# Recognition of a halobacterial PIN domain-containing protein by a minibinder

Target, a PIN domain-containing protein from Halobacteria: MVILDTQYLGALADQDEQARAKAGELRDSSAPLRVPTAVVWEAYTGVGNVASAEDADALRGLYERLVAARSPLDMTPEVARRAGELNGAHMRSDTRATLDGADSVVAAHGLLLNEAVLSNDSDFQDVDGLAVVTY

Starting binder: MSRRERERAIDARLSAVLQEIVRRVDELEADPEASAEEVFLNMQTGIFYFFLLQRRLWRALRQ

Backbone model:
């Protein structure tokens, strides 16, 4: 199972050749694709940030269909504890990148599930024990 | 262009993109030959493309 972050999805939307090639590989492998609820939280920031109620309703409707098609990875208490500890440790580190926004939660999912995070963001490569797949 | 004009241009662009995503997702969901995984990936891609575009454009305006 491959955990997707927001940078990968943005590269797909921008038709990045490497991201599109990686999406084809994942489709062919039939690997399950999961999105953490922390990434959904960032997406719903977009719902609150649109100019019109009509567009907000349309965007909310798309996100509801996404969740109905495949349940996101929940931020359980165990995930939250691990993510919080990672975030705090990286904030104090002289050598490791900070895990901004949902990144600490994404990393915690990967560590606890023993699954790779798909990202070109080098910040994930600073996380000890996390498998990172680039594109 | 004034800041207010740039804000209106961003909103118009985002609205147009959003409506295209809705149209494409509706077409895929109605297509009997589209696999469930294909529909899901395209839906994810469109939705998060909109989110990241929205974030990118508004961050650029705020600088």
């Amino acid at each position: 199972m491959v955990i997707l972050d927001t940078q990968y999805l943005g590269a797909l939307a921008d038709q990045d050749e490497q991201a599109r090639a990686k999406a084809g590989e994942l489709r062919d492998s039939s690997a399950p694709l999961r999105v953490p609820t922390a990434v959904v939280w960032e997406a719903y920031t977009g719902v609150g940030n649109v100019a019109s109620a009509e567009d907000a309703d349309a965007l909310r409707g798309l996100y509801e269909r996404l969740v109905a098609a495949r349940s996101p990875l929940d931020m359980t208490p165990e995930v939250a504890r691990r993510a919080g500890e990672l975030n705090g440790a990286h904030m104090r580190s002289d050598t490791r990148a900070t895990l901004d926004g949902a990144d600490s939660v994404v990393a915690a999912h990967g560590l606890l599930l023993n699954e790779a995070v798909l990202s070109n963001d080098s910040d994930f490569q600073d996380v000890d024990g996390l498998a990172v797949v680039t594109y | 262009m004034s800041r207010r004009e740039r804000e209106r241009a961003i909103d118009a662009r985002l609205s147009a993109v959003l409506q295209e995503i809705v149209r494409r997702v509706d077409e895929l969901e109605a297509d009997p030959e589209a696999s469930a995984e294909e529909v899901f990936l395209n839906m994810q891609t469109g939705i998060f493309y909109f989110f990241l575009l929205q974030r990118r454009l508004w961050r650029a305006l705020r600088q």

Every structure and binding outcome described here is computed rather than measured.

## T45V/F48I

Owing to T45V/F48I, the complex is predicted to strengthen greatly. Both edits lie in the binder's second helix. Val45 replaces a hydroxyl with a methyl and touches target Ala13 as well as Leu12. Ile48 keeps target Leu9 but gives up the phenylalanine's contacts with Val35, Val39 and Ala43. Compact aliphatic groups may fit this nonpolar surface better, though neither edit is tested alone. The variant becomes the parent sequence.

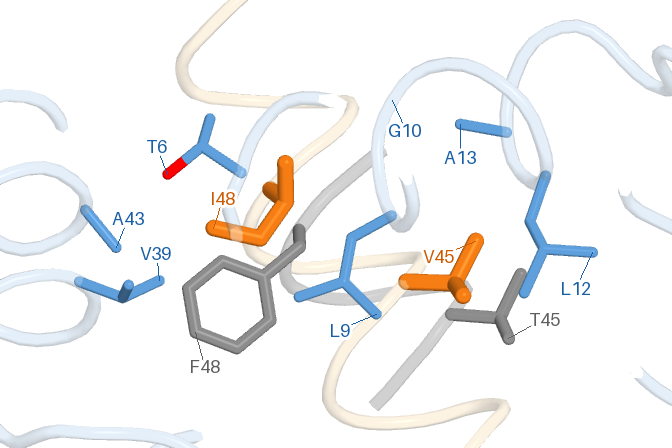
F48I and T45V near target Leu9, Leu12 and Ala13, with old side chains gray, new ones orange and target residues blue. Here and below, any dashes link polar atoms that lie close in one sampled model; a bond that most other predictions lack is treated as absent in the text.

## E37D/M43I/Q44A/F50Y

Once E37D/M43I/Q44A/F50Y is introduced, the binder is expected to bind much more tightly. Along the second helix, Asp37 preserves the salt bridge to target Arg70, Ile43 still meets Arg65 and Leu66, and Tyr50 still meets Val50 and Leu59. Ala44 retains target Leu9 while releasing Val35 and Leu66. Removing glutamine's polar amide from these greasy surroundings may contribute. All four edits are carried forward.

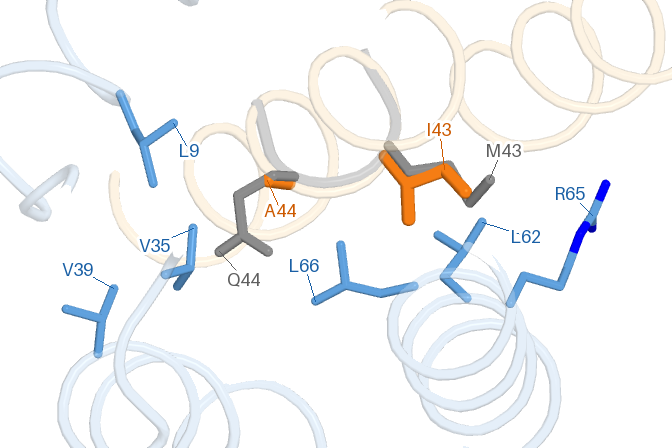
M43I and Q44A with target Leu9, Val35, Arg65 and Leu66.

## R6K/F40L

In the R6K/F40L variant, predicted recognition improves over the parent sequence. Binder position 6 makes no lasting contact with either side chain. Leu40 keeps target Leu66 and Arg70, whereas phenylalanine also reached Leu33, Arg34, Val35 and Ala69. Binder Asp37 gains a hydrogen bond to the target's Leu33 backbone, perhaps because the smaller neighbor leaves room. This variant becomes the parent sequence.

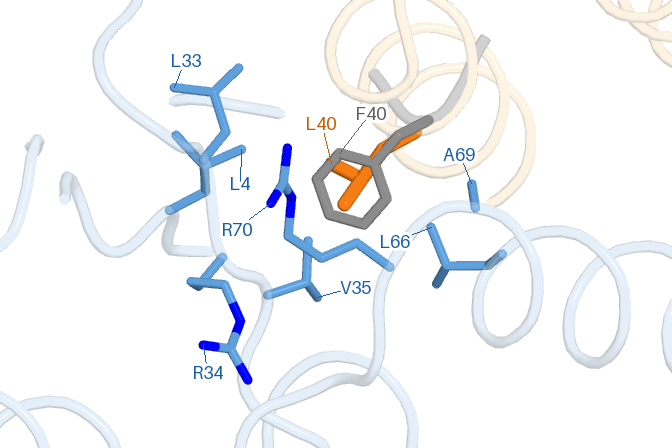
F40L with target Leu33, Val35, Leu66 and Arg70.

## L41M/Y50I

With L41M/Y50I, the modelled association deteriorates sharply. Met41 keeps target Leu12 and trades Leu33 for Leu4 and Tyr8, while Ile50 touches Leu59 as tyrosine did. Binder Ile47 and Phe51 both lose target Tyr44, suggesting that the second helix sits differently. The parent sequence stays.

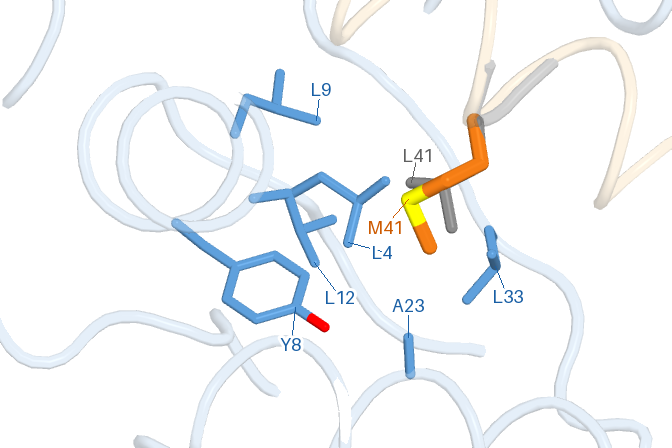
L41M with target Leu4, Tyr8, Leu12 and Leu33.

## L40F/I43M

Owing to L40F/I43M, which restores two starting residues, the computed complex weakens greatly. Phe40 regains target Leu33 and Val35, but binder Asp37 loses its backbone hydrogen bond, consistent with crowding by the ring. Met43 lacks isoleucine's contact with target Leu62. Both edits are discarded.

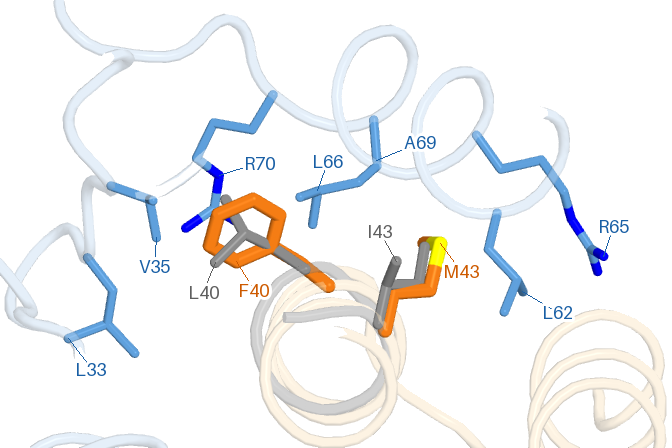
L40F and I43M with target Leu33, Val35, Leu62 and Leu66.

## D37W/Q54N

Once D37W/Q54N is made, the binder is predicted to bind far more loosely. Trp37 spreads over target Ala23, Leu26 and Arg27 and hydrogen-bonds to the Ala31 backbone, forfeiting the Arg70 salt bridge and Leu33 hydrogen bond. The shorter Asn54 bonds to target Asn49 instead of the Gly46 backbone. The new contacts apparently cannot replace the old, and the parent sequence stands.

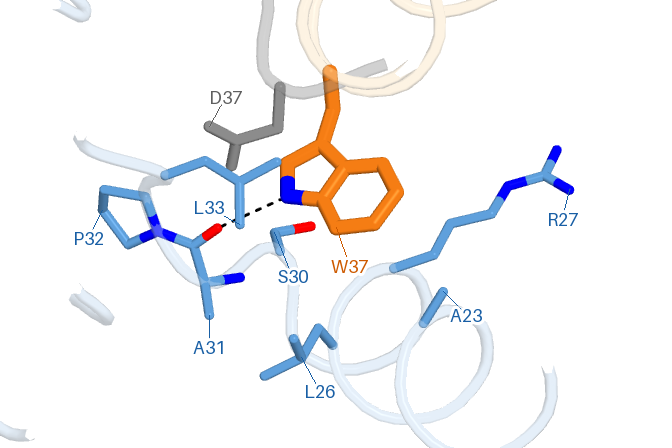
D37W with target Ala23, Leu26, Arg27 and Ala31.

## Q19K/D37F

In the Q19K/D37F variant, predicted recognition is poorer than in the parent sequence. Neither residue at binder position 19 engages the target steadily. Phe37 rests against target Leu26, Arg27 and Leu33, but its ring cannot reproduce aspartate's salt bridge or hydrogen bond, the likelier cause of the decline. Neither edit is kept.

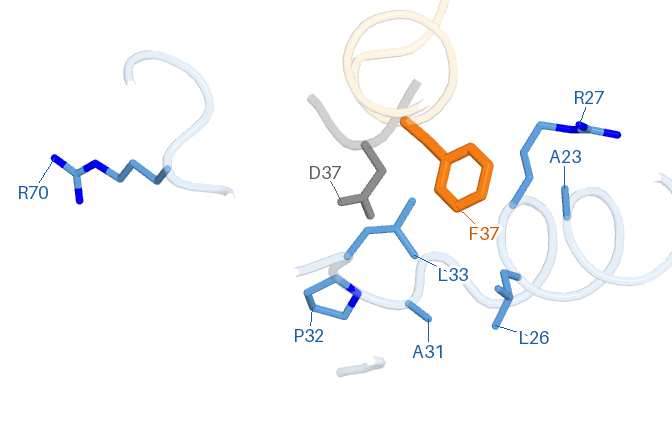
D37F with target Leu26, Arg27, Leu33 and Arg70.

## D37S/F51W

With D37S/F51W, the association seems much weaker in the model. Ser37 only grazes the target and loses the Arg70 pairing, so small size alone appears insufficient here. Phe51 lay against target Ala43, Tyr44, Gly46, Val47 and Leu59; the bulkier Trp51 meets only Glu42 and Ala43. The variant is set aside.

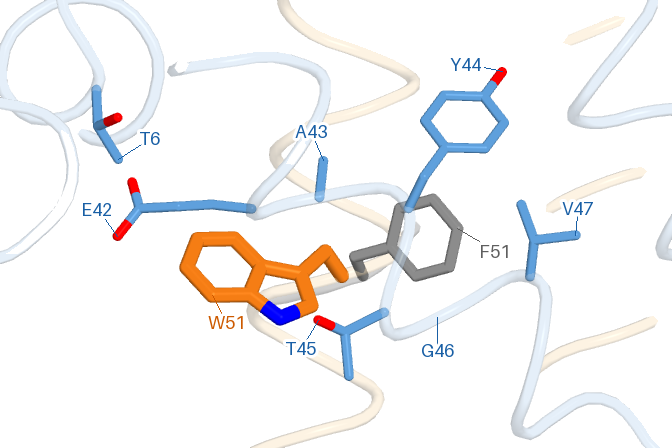
F51W with target Glu42, Ala43, Tyr44, Gly46 and Val47.

## D11N/V22A/D37M/Y49K

Owing to D11N/V22A/D37M/Y49K, the predicted complex weakens markedly. In the binder's first helix, Asn11 nearly leaves target Ala51 and Ala22 loses Leu62. Lys49 keeps tyrosine's contact with target Ala13. Met37 lies along target Leu26, Arg27 and Leu33 without aspartate's polar bonds. Several losses may add up, and the parent sequence remains.

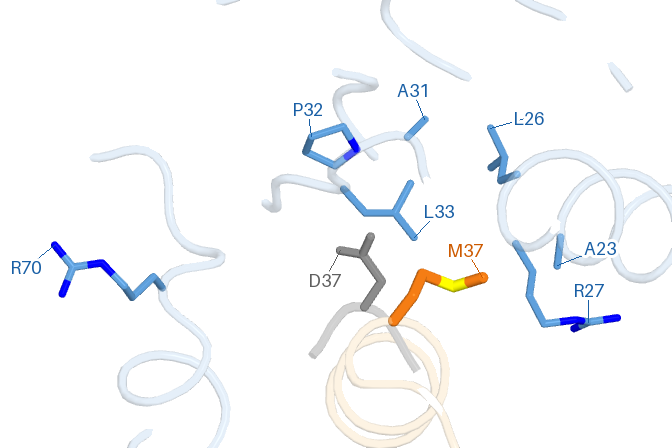
D37M with target Leu26, Arg27, Leu33 and Arg70.

## D26Q/L41K

Once D26Q/L41K is in place, the binder is expected to hold the target much more loosely. Neutral Gln26 gives up the salt bridge to target Arg65. Lys41 keeps target Leu12 but loses Leu33 and brings a positive charge close to Arg27. Both changes look electrostatically unfavorable, and neither is retained.

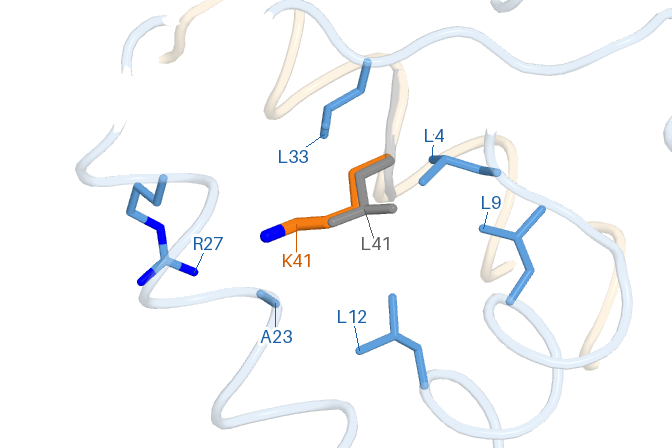
L41K with target Leu12, Arg27 and Leu33.

## V25E/I43E

In the V25E/I43E variant, predicted recognition is far poorer than in the parent sequence. Binder Val25 touched target Arg65, and Ile43 covered Leu62, Arg65 and Leu66. The variant has no reliable placement, so its contacts are unknown. Burying carboxylates beside leucines is plausibly costly even with an arginine nearby. The edits are dropped.

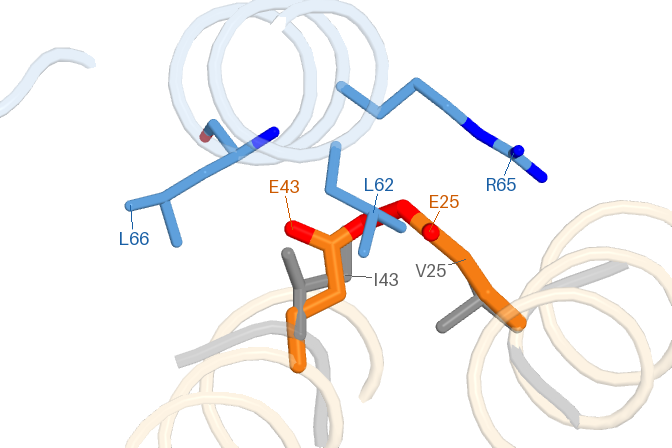
I43E and V25E, laid onto the parent sequence's pose, with target Leu62, Arg65 and Leu66.

## L18F/I21Y/Y49I/L52E

With L18F/I21Y/Y49I/L52E, the computed association deteriorates substantially. Phe18 adds target Leu62 to leucine's contacts, while Tyr21 leaves Leu62 and hydrogen-bonds to the Leu12 backbone. Ile49 keeps target Ala13, and Glu52 is as peripheral as its predecessor. Binder Phe51 loses target Tyr44 and Gly46, but the contacts single out no cause. The parent sequence is unchanged.

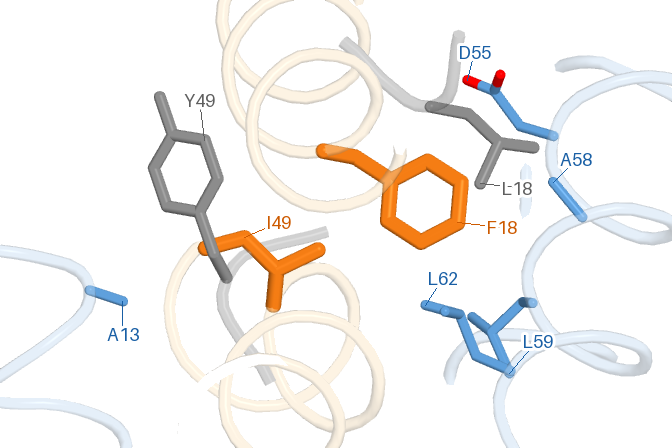
L18F and Y49I with target Ala13, Asp55, Ala58, Leu59 and Leu62.

## F51L/R56M

Owing to F51L/R56M, the complex is predicted to weaken. Of the phenyl ring's partners, Leu51 retains only target Ala43, and Met56 abandons arginine's salt bridge to target Asp14. Either loss could account for the result, and neither edit is carried forward.

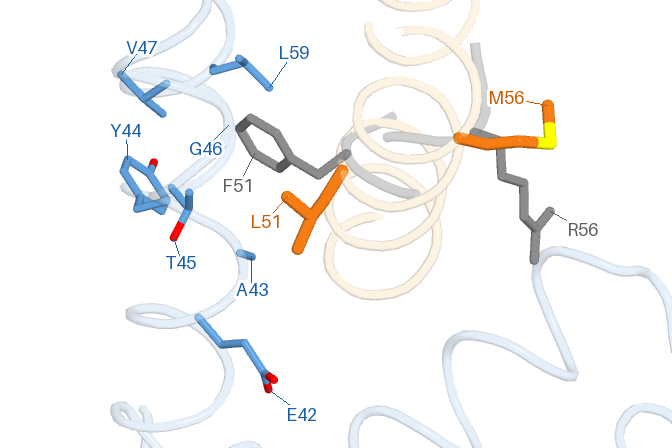
F51L and R56M with target Ala43, Tyr44, Gly46, Val47 and Leu59.

## S15K/I21M/V39K/I47Y

Once S15K/I21M/V39K/I47Y is applied, the modelled binder binds far more loosely. Lys15 replaces serine's hydrogen bond to target Asp55 with salt bridges to Glu54 and Asp55. Met21 keeps target Leu62, while Lys39 almost loses Ala69. Tyr47 leaves target Tyr44 and bonds to the Leu59 and Tyr63 backbones. Its bulk may displace binder Phe51, which loses target Tyr44 and Gly46. The parent sequence stays.

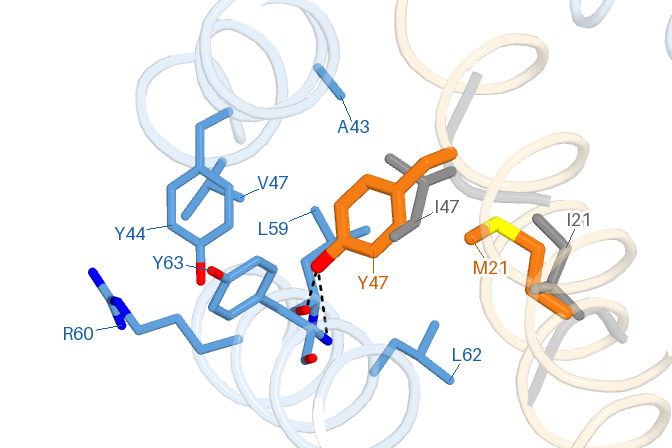
I47Y and I21M with target Tyr44, Leu59, Leu62 and Tyr63.

## V25N/I43Q

In the V25N/I43Q variant, computed recognition falls far below that of the parent sequence. As with the glutamates, no dependable binding arrangement emerges. Since these amides are neutral, the shared problem is probably lost hydrophobic cover around target Leu62, Arg65 and Leu66. The variant is discarded.

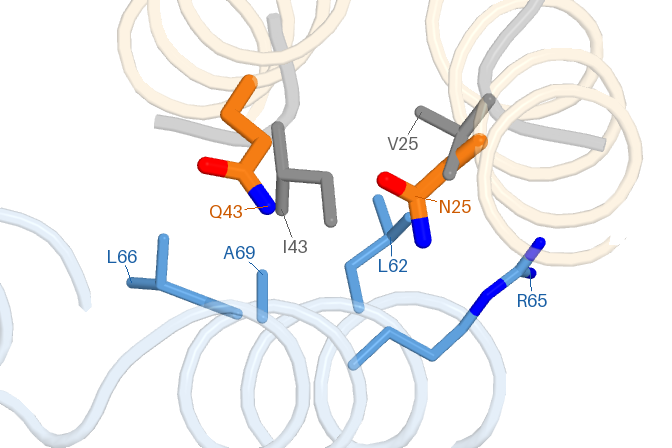
I43Q and V25N, superimposed on the parent sequence's pose, with target Leu62, Arg65 and Leu66.

## S15K/D26Y/A44V/V45Y

With S15K/D26Y/A44V/V45Y, the predicted association deteriorates greatly. Lys15 again pairs with target Glu54 and Asp55, while Tyr26 turns the Arg65 salt bridge into a hydrogen bond. Val44 adds target Leu66, and Tyr45 gains no partner beyond Leu12 and Ala13. Binder Leu41 loses target Leu12, hinting at crowding. None of these edits is kept.

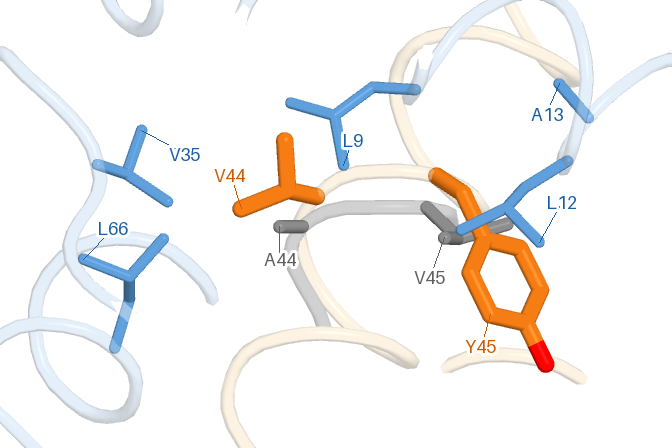
V45Y and A44V with target Leu9, Leu12, Ala13 and Leu66.

## What the target wants

The best design combines R6K/E37D/F40L/M43I/Q44A/T45V/F48I/F50Y and is predicted to bind far better than the starting binder.

Final binder: MSRREKERAIDARLSAVLQEIVRRVDELEADPEASADEVLLNIAVGIIYYFLLQRRLWRALRQ

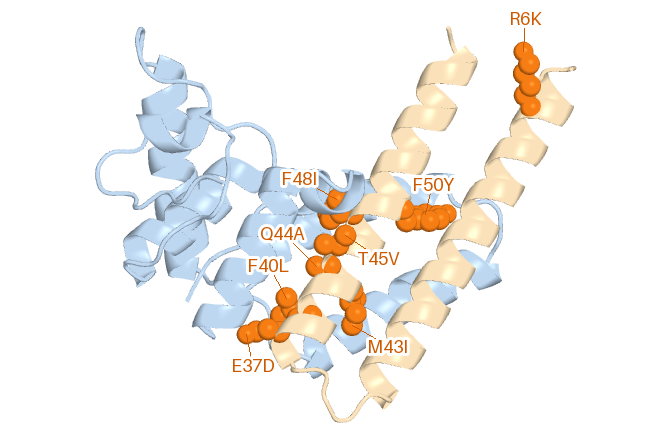
The final complex, with the target pale blue, the binder pale orange and side chains that differ from the start as orange spheres.

The predictions favor a second helix with compact nonpolar side chains. Binder Leu41, Ala44, Val45 and Ile48 cover the target's Leu9, Leu12 and Ala13 patch, while Leu40, Ile43 and Ile47 serve the surface around Leu62 and Leu66. Binder Phe51 fits the target's Ala43 to Val47 stretch better, apparently, than tryptophan or leucine. From the first helix, Leu18, Ile21, Val22 and Val25 extend the hydrophobic face.

Around it, the models favor complementary charges: binder Asp37 with target Arg70, Asp26 and Glu29 with Arg65, and Arg56 with Asp14. They disfavor uncharged residues at binder position 37, polar pairs at 25 and 43, lysine at 41, and added bulk at 40, 44, 45 and 47. Because edits always come in groups, these preferences are inferences, but additional contacts alone repeatedly fail to improve predicted binding.